Editing a minibinder against acylphosphatase

Target, acylphosphatase: MYRQKAVVSGHVQGVGFRYATREKARELRLGGYARNLEDGRVDVLAEGDRSAVQALIAWLDKGPPHARVAHVEVAAMEQAETSIHNEFTTG

Starting binder, 89 residues: MKKYSEMTPKERELKERIDDLQELTAFLVHKAEEGGKTPELKEAFKKTYEKLKKLLKDVEEELKNNPGDELLIYIRDMAKKLMEIAKAQ

Predicted complex (target, then binder):
């Protein structure tokens, strides 16, 4: 099991980004979250199969239509022994 | 507008609700633009409208106790705007 965080910058709040990210994560069978930060960025954590985590993180570079992603700051991927997040949430 | 750390617990709860519903409304509008208004999407807009209506009622009640609170006024006005969007779908 793997876990990775990313912070997404751009015009990414108020445009459905968190819900689109949840939809993508559910397709990939990932747990985690997408949360708005006070500075206008979105904090994303993905947890699950390694290739699925990588696929979600890669998808963030484009995001949904109408979002304008400027940058995705990606933390090192971590190997986890147990799942902390059984579903993907927007908060 | 005040920072999250400066909000009361009630203000935080209301702010989080409006932020979530703004994102959900935007997401549903984008889905409608991509694939049209399926029965499932129309139901989602209806449920979103009902949540916004409840939020509006809750924020208006809080405004009675805190008239002139600019954050609450913003949330009320945004809820009304989002309700118009959801209803038009």
């Amino acid at each position: 099991m793997y876990r990775q965080k990313a912070v997404v910058s751009g015009h990414v709040q108020g445009v459905g980004f968190r819900y689109a990210t949840r939809e993508k994560a559910r397709e990939l069978r990932l747990g985690g979250y997408a949360r708005n930060l006070e500075d206008g960025r979105v904090d994303v954590l993905a947890e699950g199969d390694r290739s699925a985590v990588q696929a979600l993180i890669a998808w963030l570079d484009k995001g949904p239509p109408h979002a304008r992603v400027a940058h995705v700051e990606v933390a090192a991927m971590e190997q986890a022994e147990t799942s902390i997040h059984n579903e993907f949430t927007t908060g | 507008m005040k920072k999250y750390s400066e909000m009361t617990p009630k203000e935080r709860e209301l702010k989080e609700r409006i932020d979530d519903l703004q994102e959900l409304t935007a997401f549903l509008v984008h889905k409608a633009e991509e694939g049209g208004k399926t029965p499932e999407l129309k139901e989602a807009f209806k449920k979103t409208y009902e949540k916004l209506k409840k939020l509006l009622k809750d924020v208006e009640e809080e405004l009675k106790n805190n008239p002139g609170d600019e954050l609450l006024i913003y949330i009320r006005d945004m809820a009304k705007k989002l309700m118009e969007i959801a209803k038009a779908q």

The site centers on the target's Q13 to G16 loop and the helix after it, which presents F17, R18, Y19, A20 and E23. Nearby are target E38, T90 and a loop carrying P64, P65 and H66. The binder lays its first helix across this surface. Both chains have an E23 at the start, so watch which is meant.

All structures and outcomes here are computed, and no affinity has been measured. Each variant is compared with the parent sequence, meaning the best design up to that point.

We begin with H30W. Binder H30, on the first helix, hydrogen bonds to the backbone of target V15 and rests against H66. Computed binding goes up, and this becomes the parent sequence. The tryptophan gives up both contacts and lies against target A20, P64 and P65. Proline rings make good partners for a broad aromatic face, which probably more than repays the lost hydrogen bond.

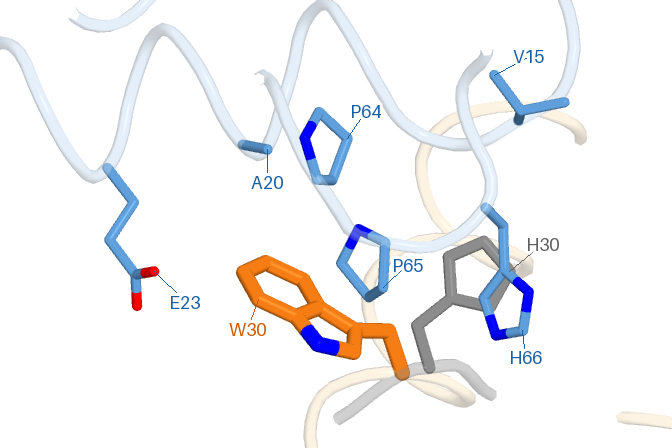
H30W beside target V15, A20, P64, P65 and H66, with the old side chain gray, the new one orange and target residues blue. Each close-up shows one of several predicted models, with close polar atoms joined by dashes; some don't hold up in repeat predictions, and the text doesn't count them.

D20E lengthens a binder acid that leans on target Y19 and hydrogen bonds to it. Predicted binding is weaker, so D20 stays. The glutamate keeps Y19 and reaches target R18 with a salt bridge and T90 with a hydrogen bond, but binder E23 loses its bond to the V15 backbone. The extra reach may disturb a neighboring interaction worth more than the new ones.

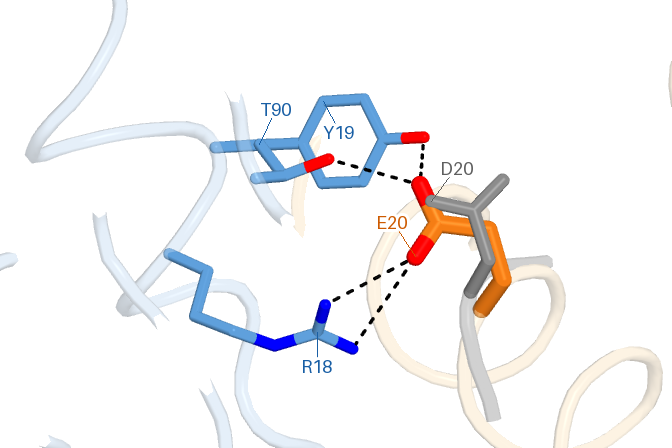
D20E with target R18, Y19 and T90.

F27Y+K31L+E33R changes three positions along the same helix. Binder F27 sits against target Y19, A20 and E23, K31 forms a salt bridge with target E23, and E33 hydrogen bonds to H66. Computed binding drops sharply, and no reliable complex emerges. Losing the salt bridge is one plausible cause, but the added hydroxyl and the reversed charge could also contribute.

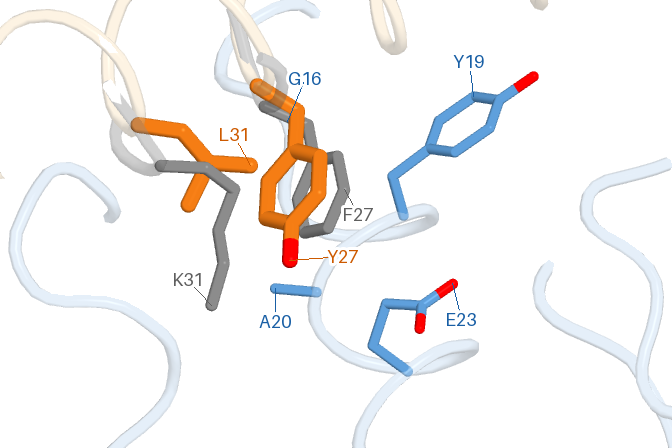
F27Y and K31L near target G16, Y19, A20 and E23.

In D19N+A26V+W30F, the binder residues replaced are D19, which has a backbone hydrogen bond with target R18, A26, which touches V15, and W30, on the proline patch. Predicted binding is much weaker. N19 hardly reaches R18, V26 still meets V15, and F30 contacts P65 and H66 instead of A20 and P64. Binder D20 gains a salt bridge to R18, but Y4 loses its backbone bond to target E38, Q22 leaves G14, and binder E23 loses the V15 backbone. Such scattered changes suggest the helix has shifted, though no single edit can be blamed.

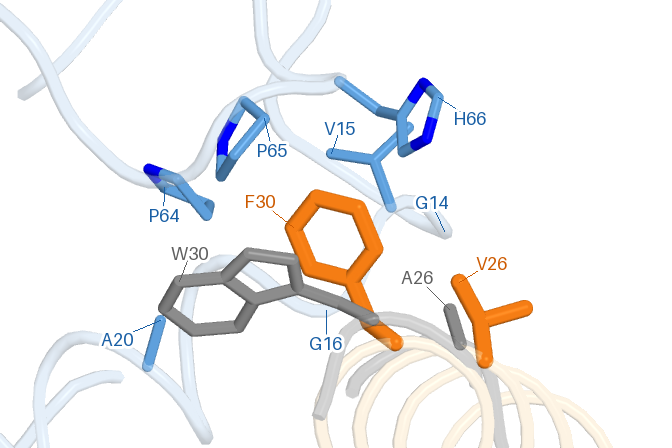
W30F and A26V among target G14, V15, G16, A20, P64, P65 and H66.

K31D replaces the binder lysine paired with target E23. Computed binding falls steeply, leaving no trustworthy docking arrangement. Since this edit stands alone, the position clearly matters to the prediction. The likely reason is that an attraction has become a repulsion between two acids.

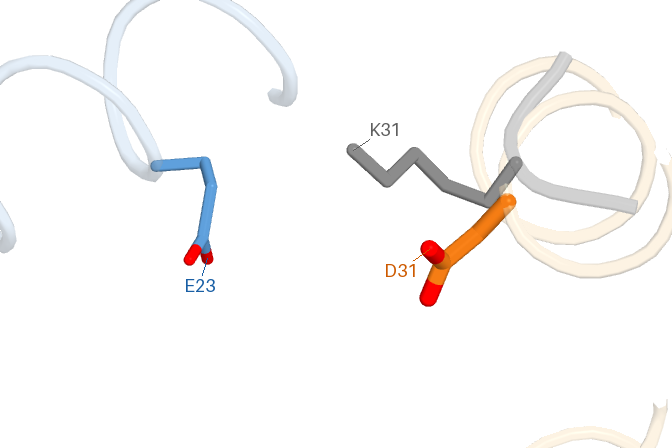
K31D opposite target E23.

Next is E23L+A26L+E33Y. Binder E23 hydrogen bonds to the target backbone from G14 through R18, forms a salt bridge with R18, and fits against G14, G16 and Y19. A26 touches V15, and E33 bonds to H66. Predicted binding is far weaker, with the binder's placement uncertain. Backbone NH groups where a loop enters a helix make a natural nest for an anion, and leucine cannot satisfy them. That is a likely cost, although the two bulkier neighbors may add their own.

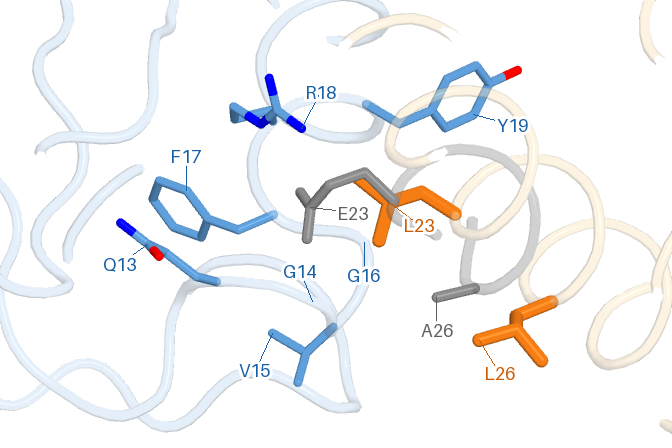
E23L and A26L along target Q13 to Y19.

D20A+E23G+E33L removes three binder acids, the partners of target Y19, the backbone nest and H66 respectively. Computed binding goes down a long way, and the model finds no convincing complex. None of the new side chains can hydrogen bond, and glycine also tends to loosen a helix, so there are several possible causes.

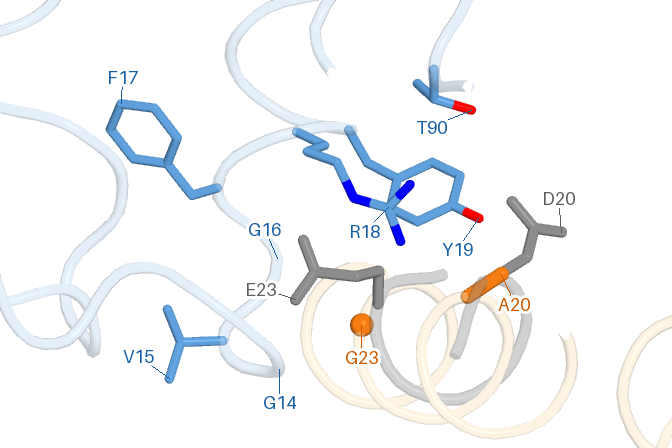
E23G and D20A near target G14 to Y19 and T90.

Q22K alters a binder glutamine lying against target G14. The result is weaker predicted binding. Lysine still touches G14, so the contacts do not explain the decline. Perhaps positive charge is unwelcome beside a site suited to anions.

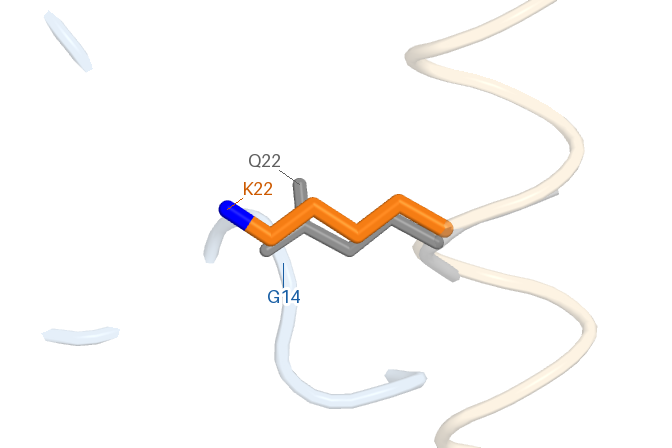
Q22K next to target G14.

D19E+D20M+A26I covers the binder's backbone bond with target R18, its hydrogen bond to Y19 and its small contact with V15. Computed binding is greatly reduced, and no dependable structure of the complex results. All three side chains grow, so crowding is possible, and methionine cannot replace the polar bond of D20. Their shares cannot be separated.

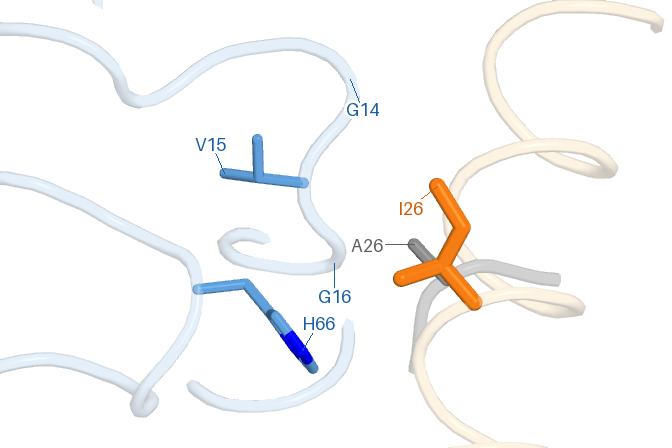
A26I near target G14, V15, G16 and H66.

F27M swaps the binder ring that rests on target Y19, A20 and E23 for a flexible chain. Predicted binding weakens drastically, with no clear bound position. Methionine is hydrophobic too, so greasiness alone seems insufficient. This patch probably needs the flat, rigid shape of a ring.

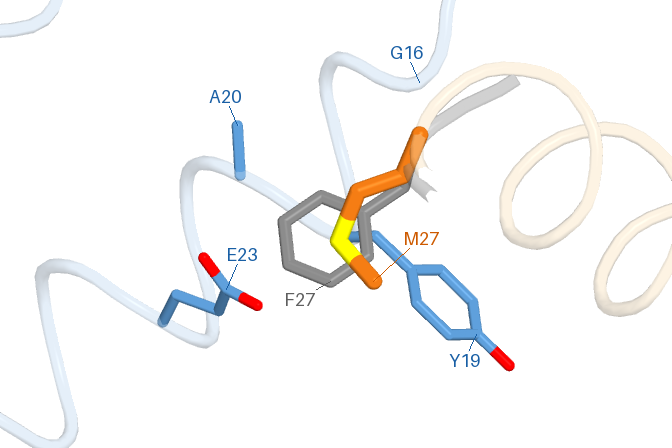
F27M facing target G16, Y19, A20 and E23.

D20K+E23Q+F27M edits the binder's Y19 partner, the acid in the backbone nest and that same ring. Computed binding goes down heavily, again without a credible complex. Glutamine lacks the charge to pair with target R18, and lysine could repel it. However, F27M does comparable damage alone, so we learn little about the other two edits.

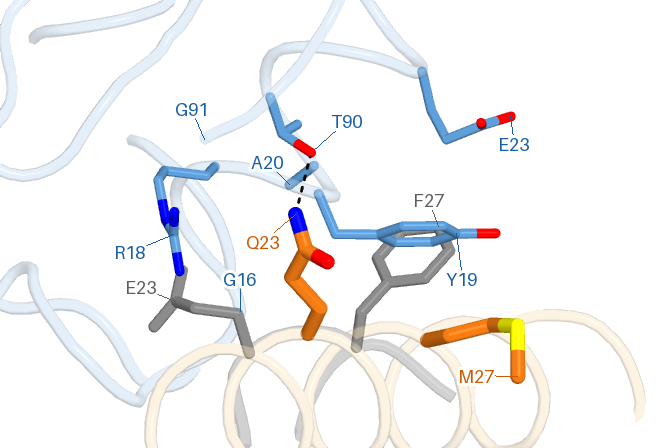
E23Q and F27M with target G16, R18, Y19, A20, E23 and T90.

E23D+P39E+K81E shortens the binder acid in the nest and changes residues in the second and third helices, neither of which has a lasting target contact. Predicted binding is stronger, and all three edits join W30 in the new parent sequence. D23 keeps the backbone bonds from G14 through R18 and the R18 salt bridge, though it no longer presses against G14. E39 and E81 stay off the interface. The shorter acid may hold the same network with less freedom to move, but this variant alone cannot assign the credit.

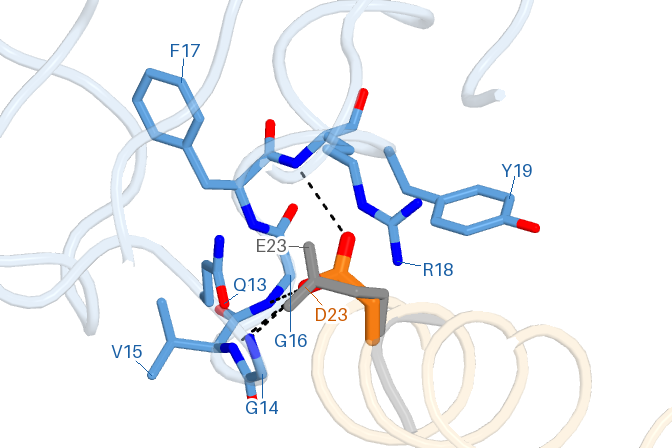
E23D beside target Q13 to Y19.

T48A lies in the binder's second helix, where the threonine has no regular contact with the target. Computed binding is essentially unchanged, and the parent sequence is kept. Alanine makes no steady contact either, which probably accounts for the indifference.

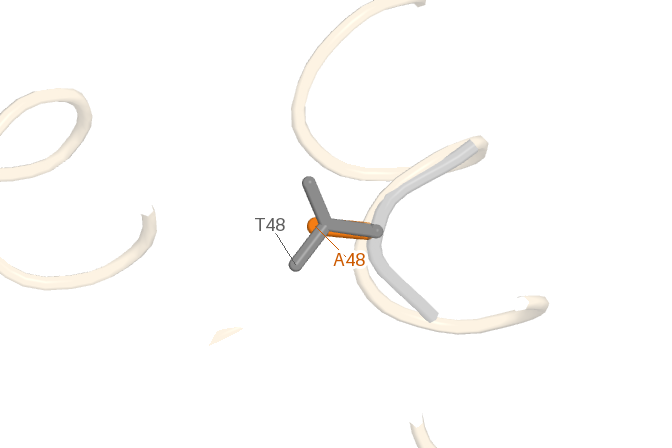
T48A, with no target residue close enough to draw.

D23E returns glutamate to the position that bonds to the target backbone and R18, while keeping binder E39 and E81. Predicted binding is much weaker, so D23 stays. Glutamate makes the same polar contacts and touches G14 again, but binder D19 loses its backbone bond with R18. The extra methylene may nudge the helix out of its best seat. This isolates a preference for aspartate in the current background, without showing what E39 and E81 contribute.

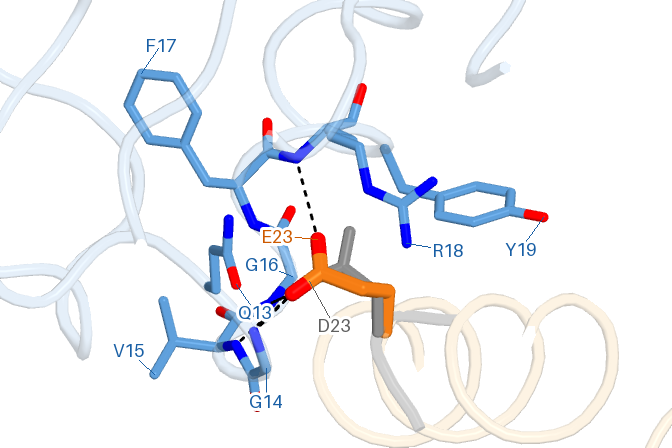
D23E beside target Q13 to Y19.

L24M+F27Y+T38S changes two binder residues that lie against target Y19, with F27 also covering A20 and E23, plus a loop threonine off the interface. Computed binding goes down. M24 and Y27 keep those contacts, S38 stays clear, and the tyrosine adds a hydrogen bond to target E23. Meanwhile binder D23 loses its bond to the R18 backbone. As with D20E, a peripheral gain accompanies a loss in the nest, which may be the real cost, though the responsible edit is unknown.

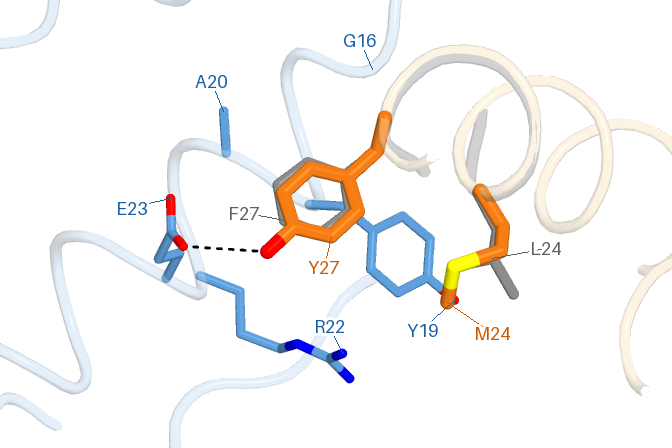
F27Y and L24M near target G16, Y19, A20, R22 and E23.

Q89N shortens the binder's C-terminal residue, which has no persistent target contact. Predicted binding stays about level, and the edit is not carried forward. Asparagine is likewise uninvolved with the target, as one might expect for a conservative swap at a chain end.

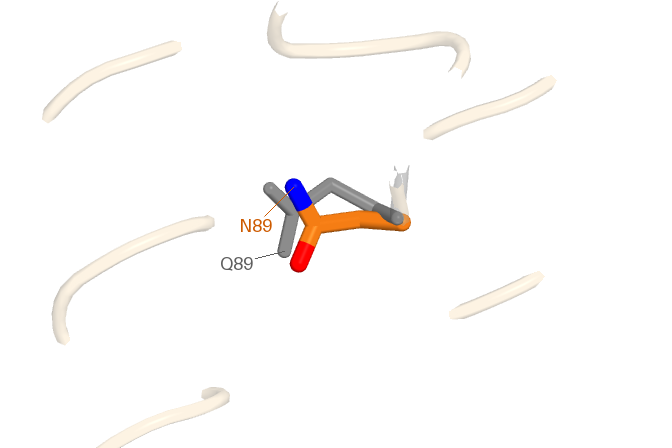
Q89N, with no target residue near enough to show.

Y4L+D23Y+E33K involves the binder's backbone bond with target E38, the acid in the nest and the hydrogen bond to H66. Computed binding plunges, and the complex cannot be placed reliably. A bulky neutral ring seems a poor substitute for a small carboxylate among backbone NH groups, although the other two edits remain possible contributors.

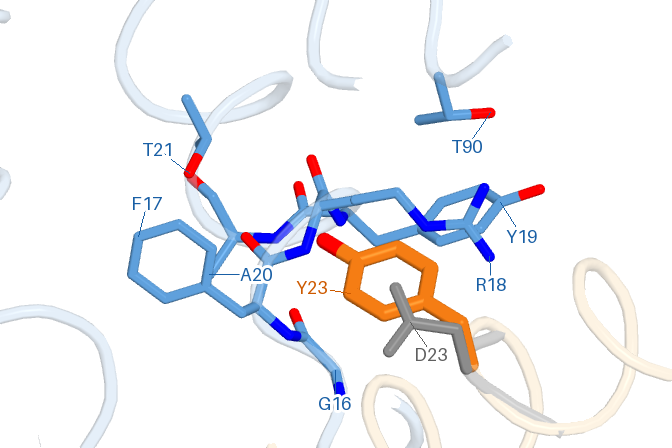
D23Y laid onto the earlier design's pose, with target G16 to T21 and T90.

W30R replaces the binder tryptophan, which in this parent sequence rests on target P64 and P65. Predicted binding weakens. Arginine leaves the prolines to touch and hydrogen bond with H66. The starting histidine also contacted H66 and fared worse than tryptophan, so covering the prolines appears to be the better use of this position.

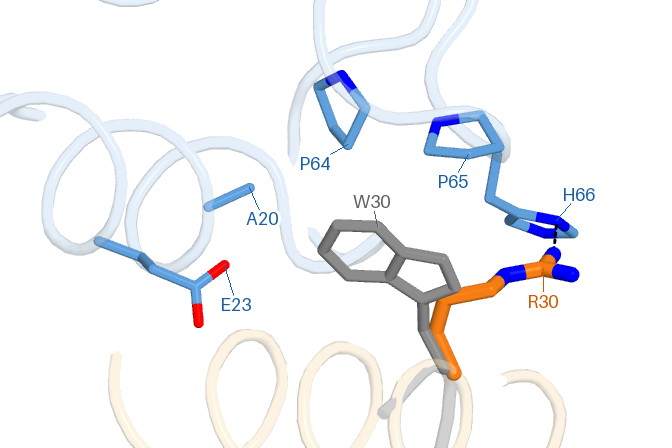
W30R near target A20, E23, P64, P65 and H66.

A26S+K31R+E33Q makes conservative changes to the binder's partners for target V15, E23 and H66. Computed binding declines. S26 keeps V15 and adds a hydrogen bond to the G14 backbone, R31 preserves the salt bridge, and Q33 only grazes H66. The lost H66 bond is a reasonable suspect, but it is not tested alone.

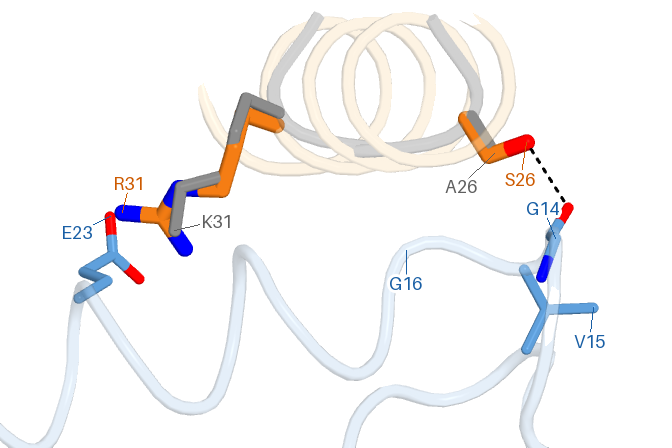
A26S and K31R with target G14, V15, G16 and E23.

The best design overall is the starting binder with E23D+H30W+P39E+K81E. Its predicted binding is far stronger than that of the start, and its interface is modelled with confidence.

Final sequence: MKKYSEMTPKERELKERIDDLQDLTAFLVWKAEEGGKTEELKEAFKKTYEKLKKLLKDVEEELKNNPGDELLIYIRDMAKELMEIAKAQ

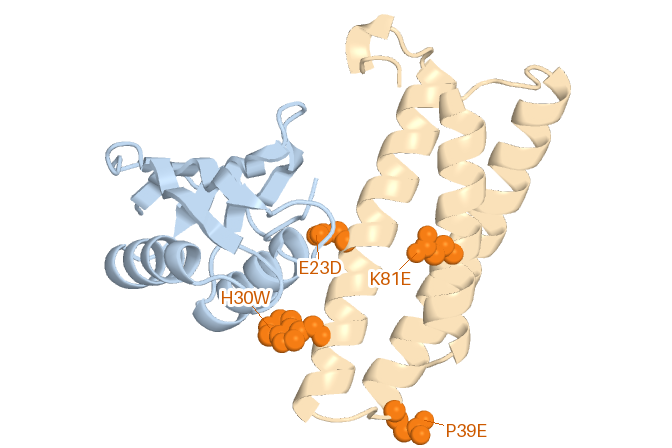
The final complex, with the target pale blue, the binder pale orange and side chains that differ from the start as orange spheres.

So what does this target want? The predictions favor a helix that sets an acid into the target's G14 to R18 backbone nest, where it also pairs with R18. At binder position 23, aspartate is preferred to glutamate in the final background. They also favor phenylalanine at 27 against target Y19 and A20, tryptophan at 30 over P64 and P65, and a positive side chain at 31 facing target E23.

Around that core, the predictions favor keeping binder D20 by target Y19 and Q22 by G14. Binder Y4, D19, L24, a small residue at 26 and E33 are also worth retaining, though they were changed only in combinations. The conservative edits at 48 and 89, away from the interface, make little difference.

The things to avoid are an acid at 31, methionine at 27, arginine at 30, lysine at 22 and glutamate at 20. Every variant lacking an acid at 23 also fares much worse, though always with other edits present. Be wary of trading contacts in the nest for new ones at the edge, since here such trades come with weaker predicted binding.